Engineer: Which surface of the target does this nanobody cover?

Analyst: The target is archaeal RadB, a DNA repair and recombination protein, and the patch consists of helix ends and adjoining loops, with both charged and hydrophobic residues. All structures and binding outcomes here come from computation, not measurement.

Engineer: The target sequence is: MRIPLGCRSLDELLGGGFESGAITELFGEGGSGKTNICLQLARNVAREGLKVIYIDTEGVSLERLEQMCSEGGDFEDVLKRILFFEPYSLKEQERSVERAIKITEAEVGVGLVVLDSATVFYRMSLGRGRDERERHILAKMTLELLKLARQRDIPVVITTQVYSHRDGADVMPIGGHSLSHNAKTIIKLEKAGEKGLRRAILVKHRSRPSDLSALFLLTQRGVEDLPQGSEEGE

The starting nanobody is: EVQLVESGGGLVQAGGSLGLSCSASGLGLSIKVAGWYRQAPGKQREFVARIISSGRTNYADTVKGRFTISRDNAKNTVYLQMNSLKPEDTAVYYCSSTFDNDEEYWGQGTLVTVSS

Predicted starting complex, target first:
Amino acid sequence: MRIPLGCRSLDELLGGGFESGAITELFGEGGSGKTNICLQLARNVAREGLKVIYIDTEGVSLERLEQMCSEGGDFEDVLKRILFFEPYSLKEQERSVERAIKITEAEVGVGLVVLDSATVFYRMSLGRGRDERERHILAKMTLELLKLARQRDIPVVITTQVYSHRDGADVMPIGGHSLSHNAKTIIKLEKAGEKGLRRAILVKHRSRPSDLSALFLLTQRGVEDLPQGSEEGE
Amino acid sequence: EVQLVESGGGLVQAGGSLGLSCSASGLGLSIKVAGWYRQAPGKQREFVARIISSGRTNYADTVKGRFTISRDNAKNTVYLQMNSLKPEDTAVYYCSSTFDNDEEYWGQGTLVTVSS
């Protein structure tokens, strides 16, 4: 079962939307659209009458969520169904994941778990002689979230930060292969010009070719398709 | 007062089929989410299936392809059709529903026994 974002180009890239029973990983630089996608998905799940657990290390703007709800006039109803955790350390993040798992196991009505971002506190600790221990903590959290996704047949979305491997070269998700190994679908997000234009690149998918891509817009209302007539010539 | 009543449990041979139902009664509340859980002797309660108001469904891996959840809005009833039953499906099956007030309610359970 897949949950659509409501942006046709992204939903088609994903084979219909975000897959229940699996982890989807979004990675990209700041401003690439990771949090916007997470918020819009959370809104859509909340509109179905389901609860969302949102672990927020990024400082999510409630004003942005309100903008995404403006056409529906339902911001307060949506907000009531989203349970935010706001950890300020890796230890608090780990506790938030444990609580998210317990709540989801106890309640039939949870429909989505978001970890945005999985890697911000890991990145802060790099180079302090604890990299292996904290990498194990991240891997454990991701494995527990994968088990939850499978057991409850719900989507789990994680976002990760990136580093540049070389000058102007490809960007890579922080946390390496161990975090990405548990994600069934991995999407790279990047800026694709000016004024809200973004590109999503399918890096890993169980049933679709890698390196397919889609363009989308970040607008005041959220994540949207390009206007009609964006077809390329030739 | 909302009450959930399960029915349809019983003894069935392995490979057989059984249909469970869960009827909701109460003051005009609409079901938003309905689901089935089960608890085998000596084990923790586990998720089986759920259906939401849009008709979208979710299943535990252990029952996918064998069990089907459905609902009849006119009767305010939720069903679980269980096919290709196995001895490990032996459990007390509980109906759970979340209503317009976002509160979750549980039935008393119905026993399903699958014999070899």

Numbering runs sequentially along each chain, without an antibody scheme. What does the first trial do, with Tyr59Lys in CDR2 and Glu104Lys in CDR3?

Analyst: The starting design has no reliable pose, so neither old residue has known partners. The variant ranks worse. It also lacks a dependable placement, leaving no contacts to explain why.

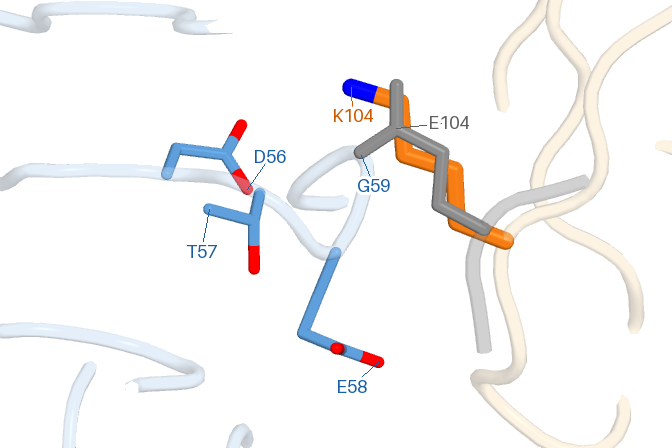
Glu104Lys in an overlay with target Asp56, Thr57, Glu58 and Gly59, showing the old side chain gray, the new one orange and target residues blue. Here and below, any dashes link polar atoms that lie close in one sampled model; only those that persist from model to model count as bonds in the text.

Engineer: Still from the start, what about Val33Ile in CDR1 and Thr98Val in CDR3?

Analyst: Again, the old contacts are unknown. This is a far better predicted binder and becomes the running best. A defined pose emerges, with Ile33 against target Leu50, Val108 and Gly109, and Val98 grazing Val108. Added hydrophobic surface probably suits this nonpolar spot, though neither mutation can be credited alone.

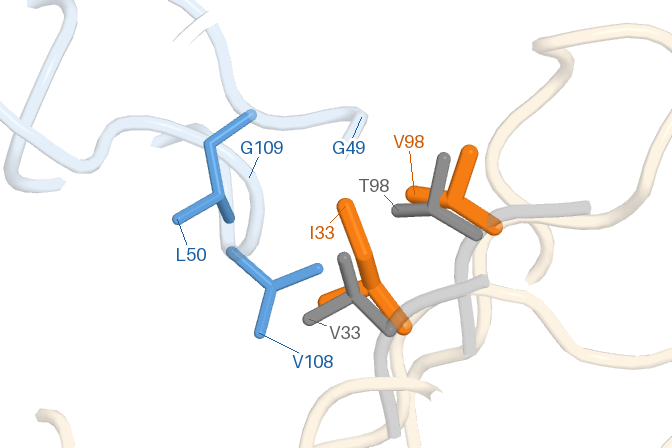
Val33Ile and Thr98Val with target Gly49, Leu50, Val108 and Gly109.

Engineer: How do Ile33Lys and Ser96Arg fare?

Analyst: Ile33 makes that hydrophobic contact, and Ser96 in CDR3 brushes target Val108. The pair is predicted to be very harmful. The pose becomes uncertain, plausibly because long, charged side chains are costly to bury against leucine and valine.

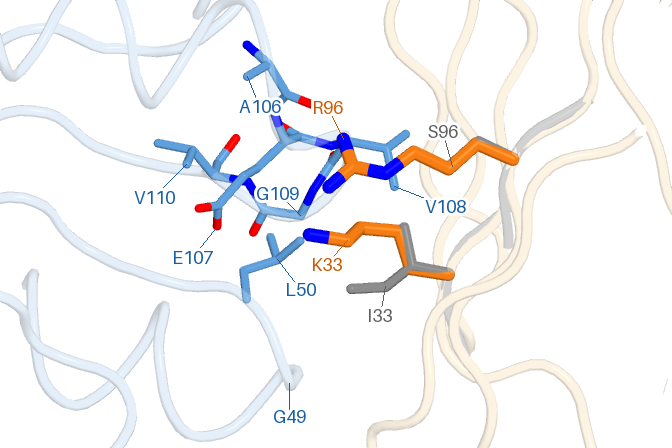
Ile33Lys and Ser96Arg overlaid near target Leu50 and Ala106 through Val110.

Engineer: And Arg56Asn with Asp102Gly?

Analyst: Arg56 in CDR2 rests on target Met1 and forms a salt bridge with Glu48, while Asp102 in CDR3 pairs with target Lys80 and Arg81. The variant ranks far worse. No convincing pose remains, and removing both complementary charges is the likely cause.

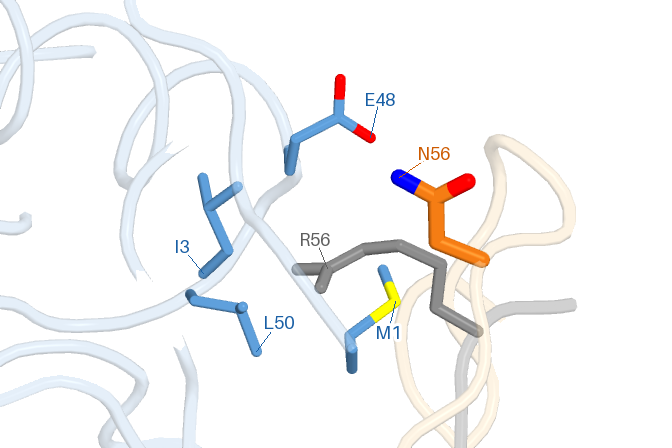
Arg56Asn with target Met1, Ile3, Glu48 and Leu50.

Engineer: What happens with Ile52Leu and Asn58Glu in CDR2?

Analyst: Ile52 lies against target Glu48 and Leu50. Asn58 contacts target Asp153 and hydrogen-bonds to its backbone. A much weaker binder is expected, with no settled pose. Glutamate may be repelled by Asp153, and leucine's different branching may fit less well.

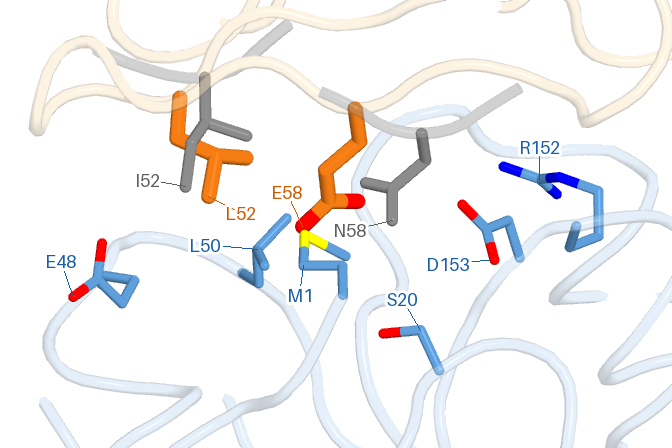
Asn58Glu and Ile52Leu with target Glu48, Leu50, Arg152 and Asp153.

Engineer: Suppose we make Arg56Lys and Tyr59Pro?

Analyst: Arg56 pairs with target Glu48, and Tyr59's backbone hydrogen-bonds to target Asp153. This design ranks far below the running best and cannot be placed reliably. Lysine keeps the charge but lacks arginine's broad hydrogen-bonding tip, while proline has no backbone NH and may distort the strand. Either could be responsible.

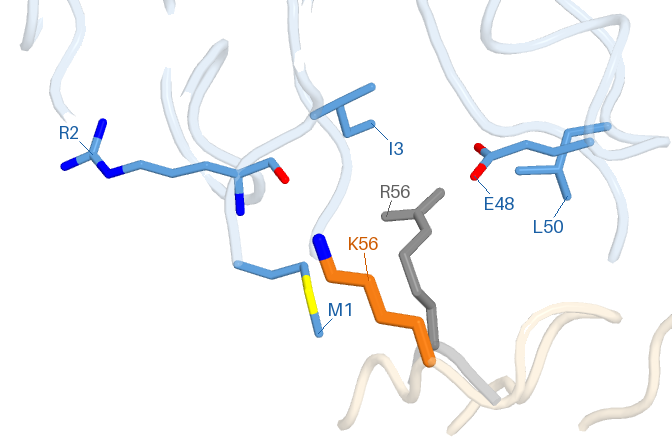
Arg56Lys overlaid near target Met1, Glu48 and Leu50.

Engineer: What about Val98Tyr and Asp102Leu?

Analyst: Val98 only skims target Val108, and Asp102 bridges to target Lys80 and Arg81. The result is a far poorer predicted binder, its pose unresolved. Leucine cannot form those salt bridges, and tyrosine may be too bulky.

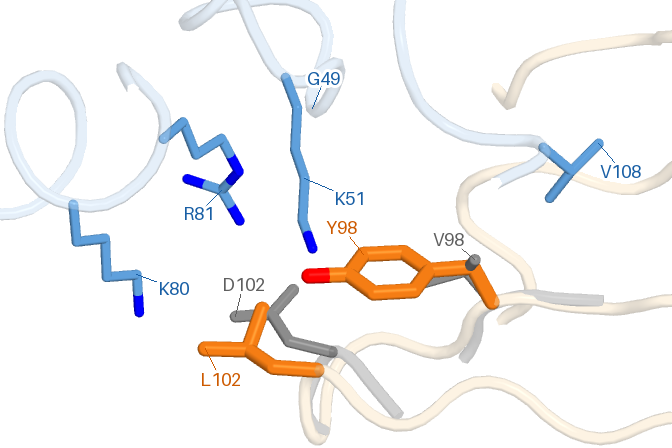
Asp102Leu and Val98Tyr overlaid near target Lys80, Arg81 and Val108.

Engineer: How does Asn58His with Tyr59Phe compare?

Analyst: Both old residues hydrogen-bond to target Asp153. Together the mutations are predicted to be strongly harmful, and the pose is no longer trustworthy. Phenylalanine could keep a backbone bond, so I suspect histidine fits poorly in asparagine's place, though the trial cannot separate them.

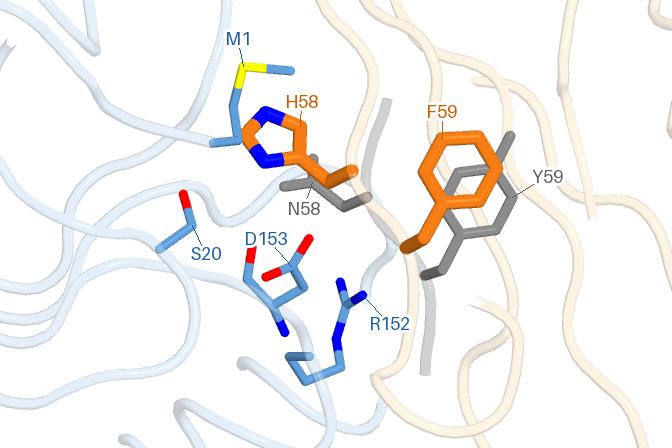
Asn58His and Tyr59Phe with target Ser20, Arg152 and Asp153.

Engineer: And Ile52His with Arg56Ile?

Analyst: Ile52 touches target Glu48 and Leu50, and Arg56 touches Met1 and Glu48. The ranking is much worse, with no clear pose. Isoleucine cannot pair with Glu48, and a polar ring may sit badly against Leu50.

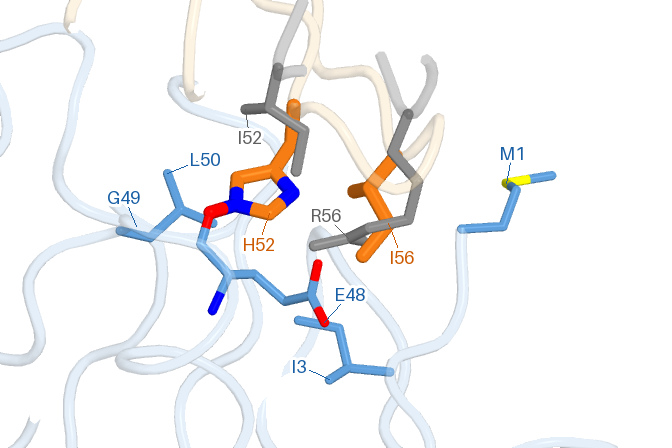
Arg56Ile and Ile52His with target Met1, Glu48 and Leu50.

Engineer: What do Ser54Pro and Asp102Glu do?

Analyst: Ser54 in CDR2 lightly contacts target Glu48, and Asp102 pairs with target Lys80 and Arg81. This variant is expected to be a far weaker binder, and its placement is uncertain. The charge survives, so perhaps glutamate's extra length misplaces it, or proline reshapes CDR2.

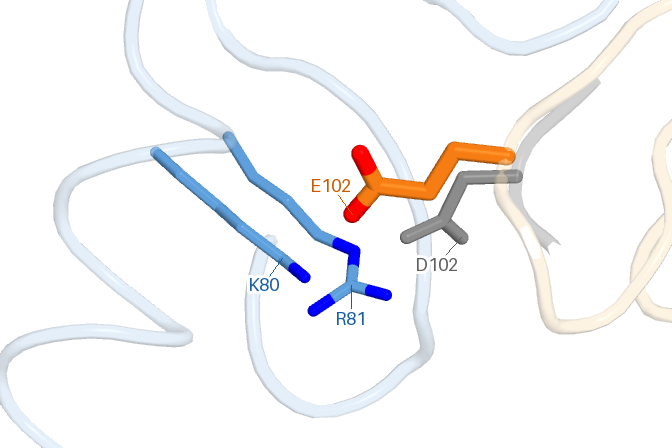
Asp102Glu overlaid near target Lys80 and Arg81.

Engineer: What if Arg56Asn comes with Glu104Gly?

Analyst: Arg56 has its bridge to target Glu48, while Glu104 lies against target Val108 and hydrogen-bonds to its backbone. The pair ranks far worse and yields no dependable pose. Both side-chain interactions presumably go. Arg56 looks increasingly important, although it never changes alone.

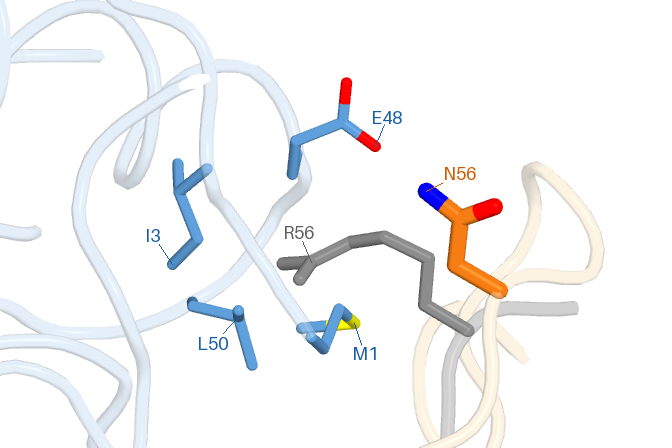
Arg56Asn with target Met1, Ile3, Glu48 and Leu50.

Engineer: How about Gly35Ile and Asn58Tyr?

Analyst: Gly35 in CDR1 just reaches target Val108, and Asn58 bonds to the backbone of target Asp153. We get a much poorer predicted binder, without a credible pose. Both replacements are larger, so crowding is a reasonable guess.

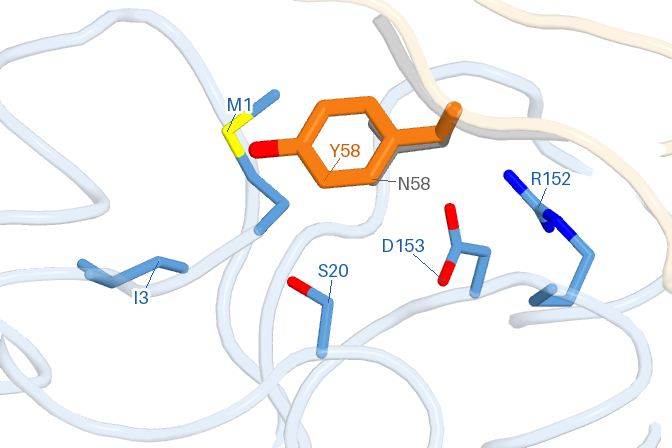
Asn58Tyr overlaid near target Ser20, Arg152 and Asp153.

Engineer: What follows from Ser53Arg and Glu104Gln?

Analyst: Ser53 in CDR2 has no consistent target partner, and Glu104 bonds to the backbone of target Val108. The pair is predicted to be helpful, and the running best now carries both. Gln104 hydrogen-bonds to the backbones of target Ala106 and Val108 and lies against Glu107 and Val108. Its neutral amide can donate hydrogen bonds and may avoid repulsion from Glu107. Arg53 finds no lasting contact, but an indirect contribution remains possible.

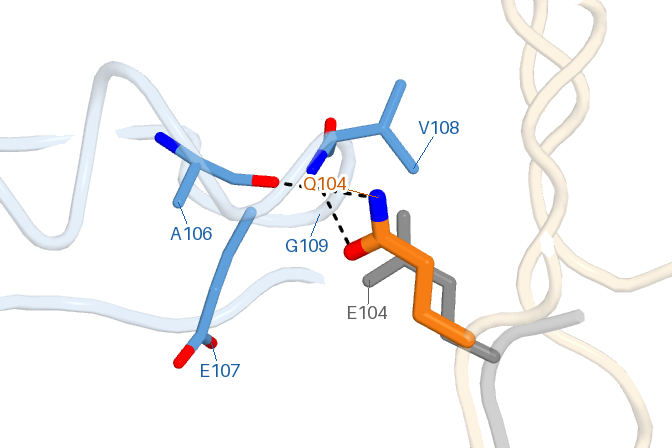
Glu104Gln with target Ala106, Glu107, Val108 and Gly109.

Engineer: From there, what about Lys32Asp and Asp102Trp?

Analyst: Lys32 in CDR1 sits near the similarly charged target Arg81, with which Asp102 forms a salt bridge. The variant ranks far worse. Asp32 touches target Gly49 and pairs with Lys51 and Arg81. Trp102 contacts target Lys51, Arg81, Leu83 and Val108 and bonds to Lys80's backbone. But the binder shifts: its Ile33 and Tyr37 lose their packing and hydrogen bond, respectively, with target Val108, and its Phe47 leaves target Arg152. Those losses apparently outweigh the gains.

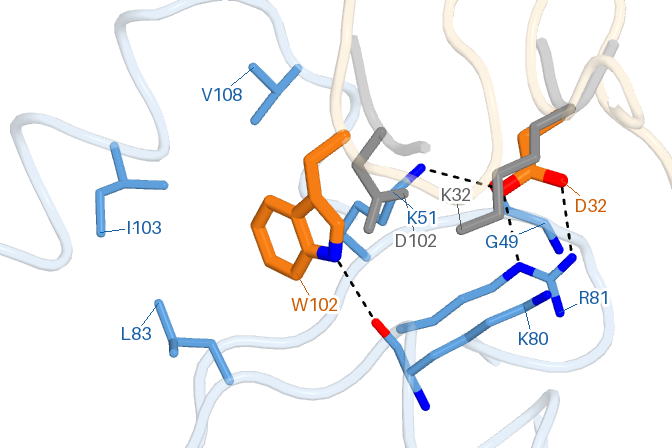
Asp102Trp and Lys32Asp in an overlay with target Lys51, Lys80, Arg81, Leu83 and Val108.

Engineer: And Tyr59Lys with Ser96Val?

Analyst: Tyr59 bonds through its backbone to target Asp153, and Ser96 brushes target Val108. This is expected to be a stronger binder and becomes the running best. Lys59 keeps the backbone bond, and Val96 packs against Val108, plausibly improving the hydrophobic fit. The binder's Tyr37 gains a hydrogen bond to target Glu105's backbone, while Gln104 stops packing against Val108. Tyr59Lys also appears in the first trial, so its effect seems to depend on context or be masked by its partner.

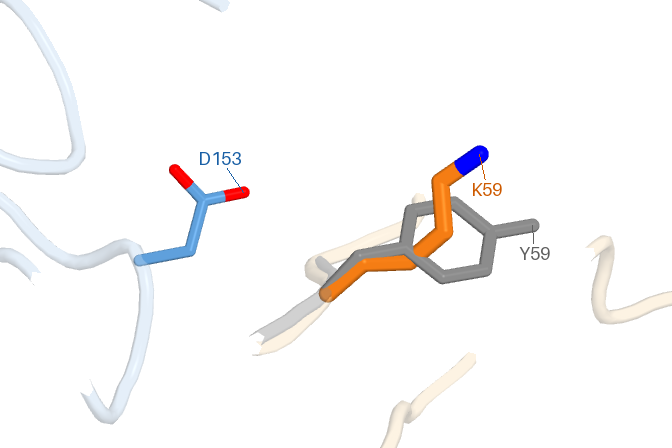
Tyr59Lys with target Asp153.

Engineer: Which design is best overall?

Analyst: That one, carrying Val33Ile, Ser53Arg, Tyr59Lys, Ser96Val, Thr98Val and Glu104Gln. It ranks far better than the start, and its interface is predicted with confidence.

Its sequence is: EVQLVESGGGLVQAGGSLGLSCSASGLGLSIKIAGWYRQAPGKQREFVARIIRSGRTNKADTVKGRFTISRDNAKNTVYLQMNSLKPEDTAVYYCVSVFDNDEQYWGQGTLVTVSS

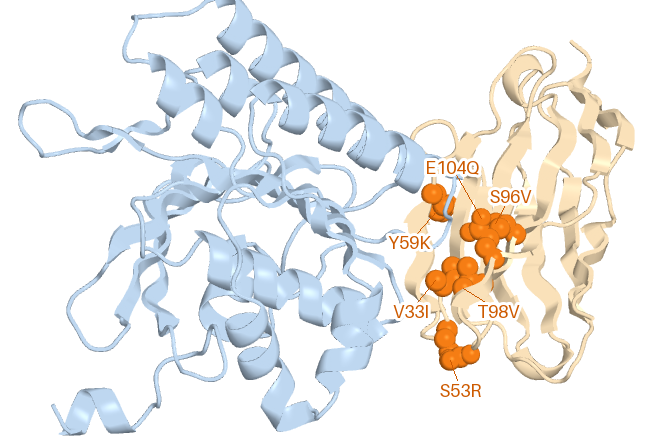
The final complex, with the target pale blue, the binder pale orange and side chains that differ from the start as orange spheres.

Engineer: So what does this target want from a binder?

Analyst: The predictions favor compact hydrophobic side chains around target Leu50 and Val108, supplied by binder Ile33 and Val96, with Tyr37 and Arg50 also packing there. They favor hydrogen bonds to exposed target backbone: binder Gln104 to Ala106 and Val108, binder Arg50 to Val108 and Val110, and binder Asn58 to Asp153. Binder position 59 needs a backbone able to bond to Asp153 too.

Complementary charges surround that center. Binder Arg56 meets target Glu48, with binder Ile52 alongside, and binder Asp102 meets target Lys80 and Arg81. From the framework, Asp61 and Lys64 pair with target Arg150 and Asp153, and Phe47 rests on target Arg152, though no trial mutates these.

Because mutations always come in pairs, single-position lessons are inferences. Still, the predictions argue against charges at binder positions 33 and 96, bulk at 35 and 98, prolines in CDR2, and replacing Ile52, Arg56, Asn58 or Asp102, even with close relatives. Above all, they disfavor new contacts that pull the binder off its hold on target Val108.